Minibinder design against Streptomyces cobalt-precorrin 5A hydrolase / precorrin-3B C17-methyltransferase

Target sequence, possibly a single domain of the enzyme: MLADAPRSAHLGTLVVGVGASRGVCADEVAGLVLEVLREAGLPVGAVAELVTVAPKVREPGIVGAAARLGLPLRAHPAEVLARVAVPHPSGAALAALGTPSVAEAAALVGGGQLLVPKRKSRPRDGHPSMATCALVRRPVGTVA

Starting minibinder, 65 residues: SSEEFFELSQDLFADGLYEALAEVYRKVIAPGTDPEALAAIARFLELIKRFPPDQYREFMEILGQ

The site on the target centers on the strand residues Gly19, Ala20 and Thr132. Around them lie the Ser21–Gly23 loop, the Gly126–Met130 loop, the positively charged Lys118 and Lys120, and a largely nonpolar stretch that includes Leu94, Leu97, Pro100 and Val102. The starting binder lays helix 1 across this surface, with its Ala14 and the following loop residue Gly16 making backbone-to-backbone hydrogen bonds to the target's Ala20. Binder helix 3 and the loop after it rest on the target's His127 and Pro128, while helix 4 reaches the target's Arg22.

All structures and binding outcomes here are computed, and none has been checked by experiment. Each mutant is built from and compared with the parent, meaning the best design up to that point. Substitutions are always in the binder.

Mutant 1. With A14P, E23Q and E58M, computed binding goes down sharply. In the parent, Ala14 of helix 1 hydrogen-bonds through its backbone to the target's Ala20 and Ser21 and fits against Lys120, Ser129 and Met130. Binder Glu58 in helix 4 forms a salt bridge with target Arg22, and Glu23 in helix 2 has no stable contact. The mutant cannot be placed reliably on the target. Proline lacks an amide hydrogen and constrains the backbone, making it a plausible cause, but methionine also removes the salt bridge and the effects cannot be separated.

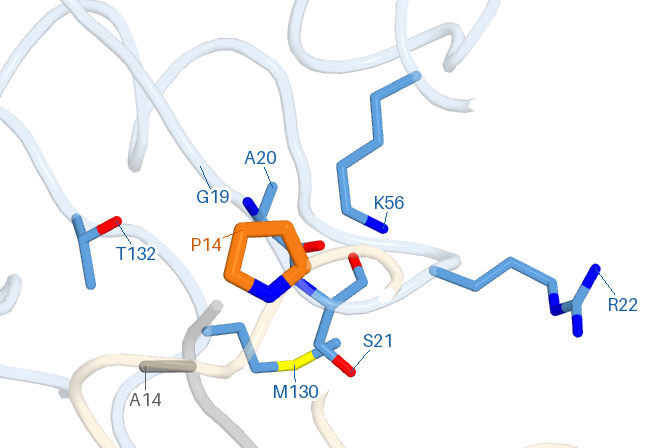
A14P laid onto the parent's pose near target Ala20, Ser21 and Met130, with the old side chain in gray, the new one in orange and target residues in blue. Only one of the repeated predictions is pictured each time, with dashes for its possible hydrogen bonds; the text follows the consensus of the predictions, so the two can differ.

Mutant 2. The combination of E7R, F13V and L17F is computed to be unfavorable. In helix 1 of the parent, Glu7 pairs with the target's Lys120 and Phe13 lies against its Ser21 and Pro128. Leu17, in the next loop, touches target Thr99 and Val102. No dependable pose emerges for the mutant. Arginine would put a positive charge near a lysine, valine would cover less surface, and the larger ring at 17 might crowd its neighbors, so any of the three could contribute.

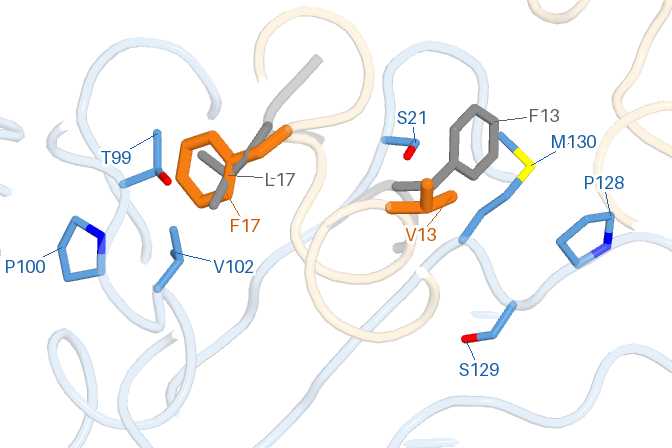
F13V and L17F with target Ser21, Pro128, Thr99 and Val102.

Mutant 3. D15M alone has a strongly negative predicted effect. Asp15, at the end of binder helix 1, sits against the target's Val102 and Thr132, hydrogen-bonds to Thr132 and forms a salt bridge with Lys118. With methionine, the binder has no well-defined position on the target. The likely reason is that this spot needs a compact polar group, and a long, uncharged side chain cannot replace the carboxylate's interactions.

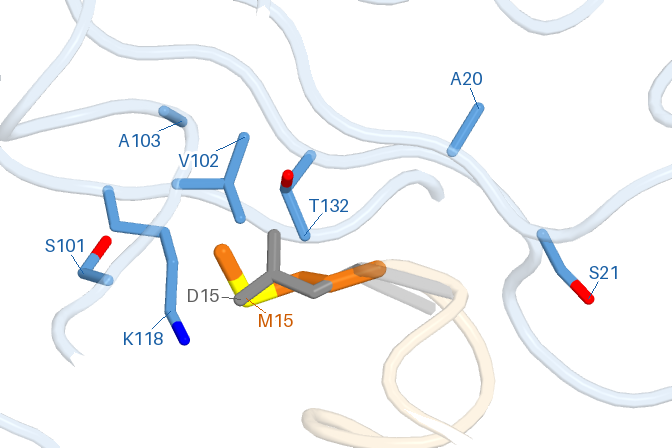
D15M superimposed on the parent's pose, among target Val102, Lys118 and Thr132.

Mutant 4. Q10N improves predicted binding. Gln10 in binder helix 1 touches the target's Lys120, Pro128 and Ser129 and hydrogen-bonds to the Ser129 backbone. Asparagine keeps all of this except the contact with Pro128. The contacts alone do not explain the gain, though a side chain shorter by one methylene may make the same hydrogen bond with less flexibility to give up. The Asn10 design becomes the parent.

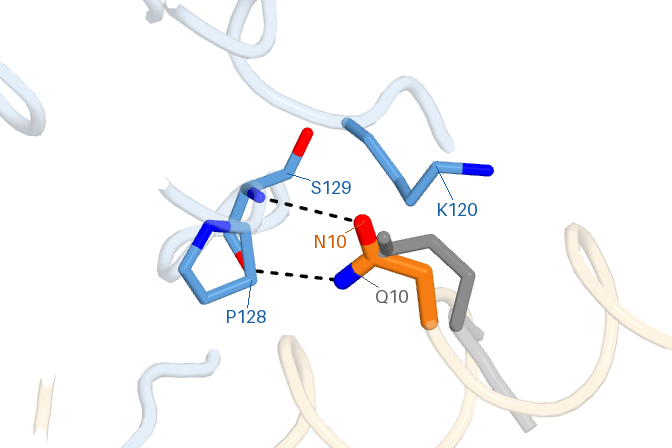
Q10N beside target Lys120, Pro128 and Ser129.

Mutant 5. Computed binding goes down with F13V, now made by itself. The ring of binder Phe13 lies against the target's Ser21 and Pro128, whereas Val13 shows only a backbone hydrogen bond to Ser21. Binder Leu47 also loses touch with target Gly126 and His127. Aromatic rings sit well on proline, and valine is probably too short to reach this one. Phe13 stays.

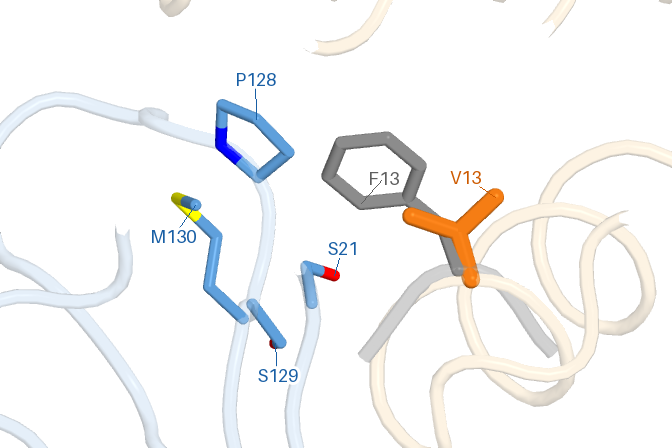
F13V near target Ser21 and Pro128.

Mutant 6. F13K greatly reduces predicted binding. The parent's ring against target Ser21 and Pro128 gives way to a flexible, charged chain, and the resulting complex is too uncertain for contacts to be assigned. Lysine has length but no flat face, and its charge may be costly to bury. Together with the valine result, this suggests that the position needs nonpolar bulk.

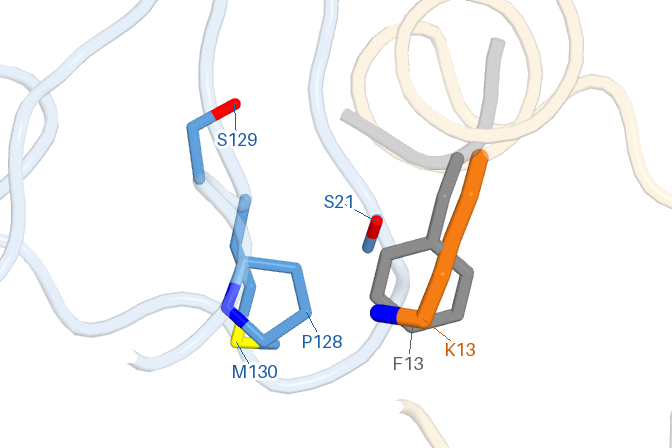
F13K with target Ser21, Pro128, Ser129 and Met130.

Mutant 7. D11S leaves predicted binding essentially unchanged. Asp11 in binder helix 1 touches the target's Lys118 and Lys120 and forms a salt bridge with the latter, while Ser11 hydrogen-bonds to Lys118. Elsewhere, binder Val24 gains contact with target Leu94 and binder Ala14 loses contact with Lys120. The salt bridge appears dispensable, perhaps because the new interactions offset it. The parent keeps Asp11.

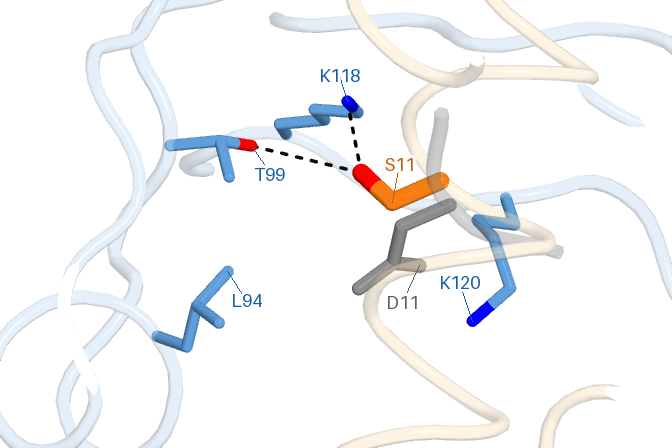
D11S next to target Lys118 and Lys120.

Mutant 8. For A37K, E46R and F51L together, the predicted effect is positive. Positions 37 and 46 in binder helix 3 make no lasting target contact before or after. In the following loop, Phe51 touches only the target's His127, whereas Leu51 also reaches Pro128 and Met130.

Nearby, binder Arg50 gains a hydrogen bond to the backbone of target Gly126, while binder Leu47 and Pro52 lose contact with Gly126 and Pro128, respectively. Binder Tyr18 now rests against target Ser21 and moves its hydrogen bond from that residue to the Arg22 backbone. Leucine may fit the target loop better than a rigid ring does, but the other two substitutions could act through charge or helix stability, so none can be credited alone. All three pass into the new parent.

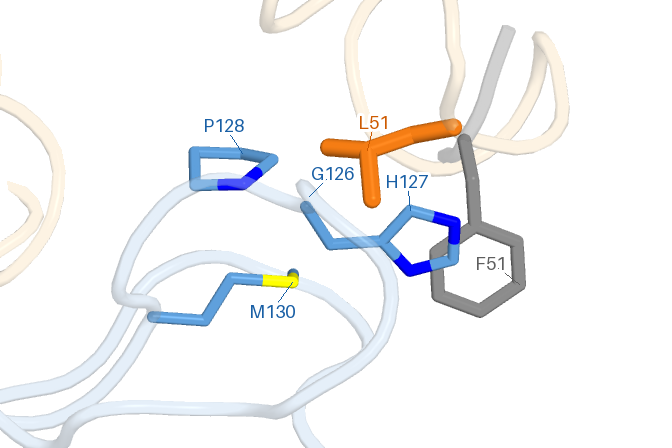
F51L against target His127, Pro128 and Met130.

Mutant 9. Predicted binding falls steeply with A14P, E19R and K27E. In this parent, Ala14 retains its backbone bond to the target's Ala20 and its fit against Lys120, Ser129 and Met130. In binder helix 2, Glu19 only grazes target Leu97 and Lys27 has no consistent partner. The mutant yields no trustworthy pose. Proline at 14 is common to this mutant and the first, which points to disrupted backbone pairing, although the two charge reversals may also matter.

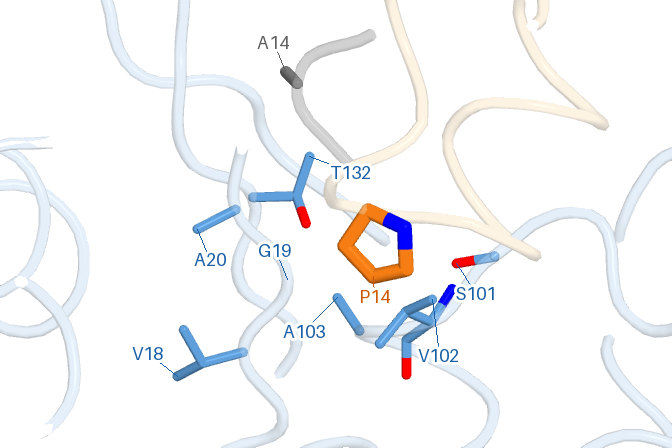
A14P overlaid on the parent's pose near target Gly19, Ala20 and Thr132.

Mutant 10. L12D, A14I and Q55K are computed to be highly unfavorable as a set. In this parent, Leu12 of helix 1 has no persistent target contact, Ala14 lies close against the target's Ala20, Ser129 and Met130, and Gln55 of helix 4 touches target Gly23. The mutant's placement is unresolved. Branched isoleucine may not fit where a methyl group sits, but aspartate could also weaken helix 1, and Lys55 brings a positive charge near the target's Arg22.

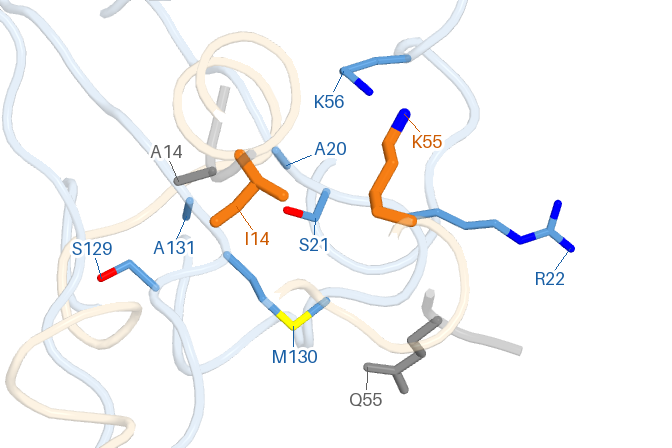
A14I and Q55K laid onto the parent's pose, with target Ala20, Arg22, Ser129 and Met130.

Mutant 11. F13V, made in the parent that carries Leu51, reduces predicted binding. Valine keeps the backbone hydrogen bond to the target's Ser21 but loses the ring's packing against Ser21 and Pro128. The surroundings shift: binder Phe44 replaces Ile48 against Pro128, Leu47 regains target Gly126, Tyr18 returns its hydrogen bond to Ser21, and Gln55 leaves target Gly23. These adjustments apparently do not make up for the missing ring.

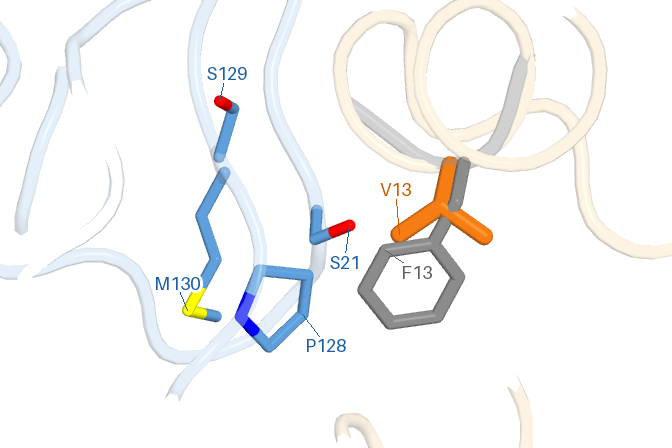
F13V among target Ser21, Pro128 and Met130.

Mutant 12. D15V, E19K and Q55L together bring a large drop in computed binding. Binder Asp15 here hydrogen-bonds to the target's Thr132 and to the backbone of Val102 and Ala103, touches Ser101 and pairs with Lys118. Binder Glu19 and Gln55 have much lighter roles, at target Leu97 and Gly23. No reliable complex is obtained. Valine cannot make aspartate's side-chain hydrogen bonds, so in view of D15M it is the likeliest cause, though it is not isolated here.

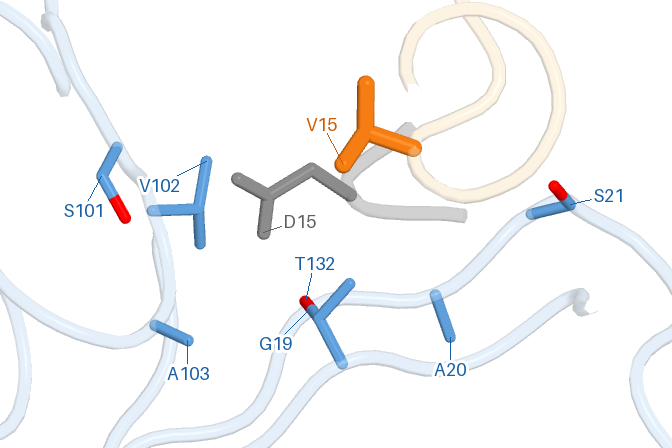
D15V with target Ser101, Val102, Ala103 and Thr132.

Mutant 13. The predicted effect of F13Q, L17N and Q55K is strongly negative. In the parent, Phe13 covers the target's Ser21 and Pro128, Leu17 lies against its Pro100 and Val102, and Gln55 touches its Gly23. The mutant's binding mode is uncertain. Losing the ring at 13 fits the earlier results at that position and may account for much of the drop, leaving the separate effects of Asn17 and Lys55 unknown.

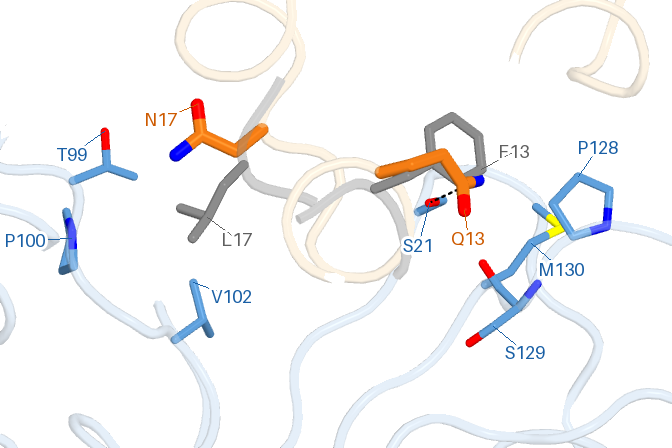
F13Q and L17N near target Ser21, Pro128, Pro100 and Val102.

Mutant 14. With A40G, computed binding goes down. Neither alanine nor glycine at this position in binder helix 3 has a stable contact with the target. Elsewhere, binder Asp15 gains a hydrogen bond to target Ser101 and binder Gln55 loses contact with target Gly23, which does little to explain the result. Glycine is a poor helix former and may loosen the fold that supports the interface. Ala40 is retained.

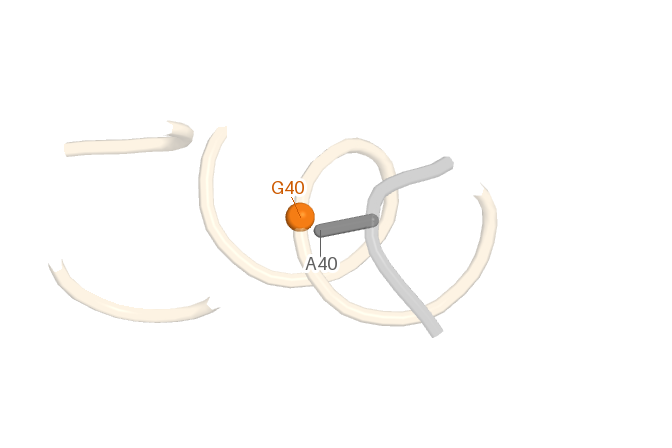
A40G, with no target residue close enough to be drawn.

Mutant 15. L17Q is computed to be favorable. Leu17, in the loop after binder helix 1, makes nonpolar contact with the target's Pro100 and Val102. Glutamine still lies against Val102 and adds a hydrogen bond to the Pro100 backbone. Its methylenes and terminal amide seem to suit a spot that offers both a nonpolar side chain and a backbone carbonyl.

Binder Asp15 also gains a hydrogen bond to target Ser101 while giving up its salt bridge with Lys118. Binder Val24 and Leu47 pick up contacts with target Leu97 and Gly126, respectively, and binder Arg50 loses its hydrogen bond to Gly126. The Gln17 design becomes the parent.

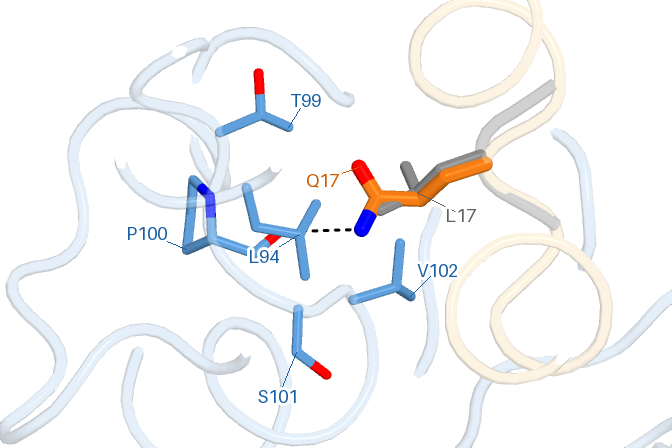
L17Q beside target Thr99, Pro100, Ser101 and Val102.

Mutant 16. In the Gln17 parent, the predicted effect of F13V is negative. Valine again keeps the backbone bond to the target's Ser21 and loses the packing against Ser21 and Pro128. This time binder Ala14 also loses its backbone bond to target Ala20 and its contact with Met130, and binder Asn10 no longer lies against target Ser129. New interactions of binder Ala14, Tyr18 and Arg50 with target Lys120, Ser21 and His127, respectively, do not appear to compensate. The ring may help seat this whole end of helix 1, and the parent keeps it.

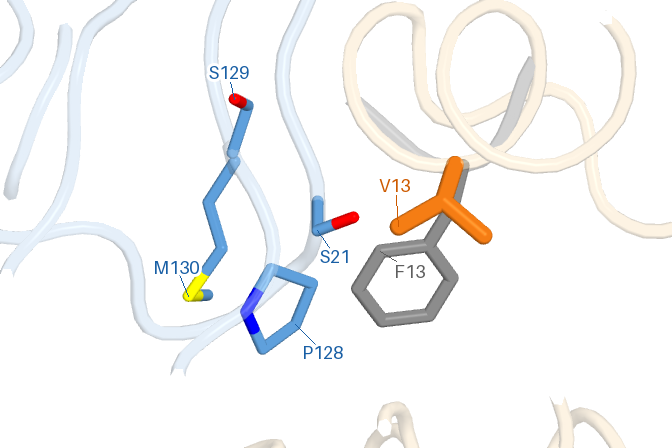
F13V with target Ser21, Pro128, Ser129 and Met130.

The best design overall is mutant 15, which carries Q10N, L17Q, A37K, E46R and F51L. Its interface is modelled with confidence, and its predicted binding is far better than that of the starting design.

Final sequence: SSEEFFELSNDLFADGQYEALAEVYRKVIAPGTDPEKLAAIARFLRLIKRLPPDQYREFMEILGQ

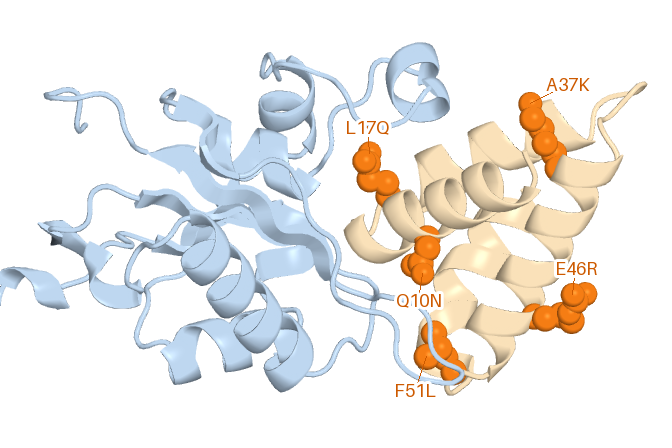
The final complex, with the target in pale blue, the binder in pale orange and the side chains that differ from the start as orange spheres.

The predictions favor a binder anchored by positions 13 to 15 at the end of helix 1. Position 13 does best with phenylalanine against the target's Ser21 and Pro128; valine lowers computed binding in every parent tested, and lysine lowers it much more. Position 15 favors aspartate, whose carboxylate hydrogen-bonds to target Ser101, Thr132 and the Val102–Ala103 backbone. Those bonds seem more important than its salt bridge with Lys118, which the final design lacks. Between them, position 14 appears to need a small residue such as alanine whose backbone can pair with target Ala20, although its replacements appear only in combined mutants.

Around this core, the predictions favor side-chain amides that reach the target's backbone: Asn10 to Ser129 and Gln17 to Pro100. Binder Leu47, Ile48 and Leu51 give nonpolar cover to the target loop around Pro128, with Leu51 supported only alongside Lys37 and Arg46. Binder Glu7, Asp11 and Glu58 complement the target's lysines and Arg22, though serine does about as well at 11. The changes to avoid, on these predictions, are a small or polar residue at 13, proline or branched bulk at 14, a nonpolar side chain at 15, and glycine at position 40 in helix 3.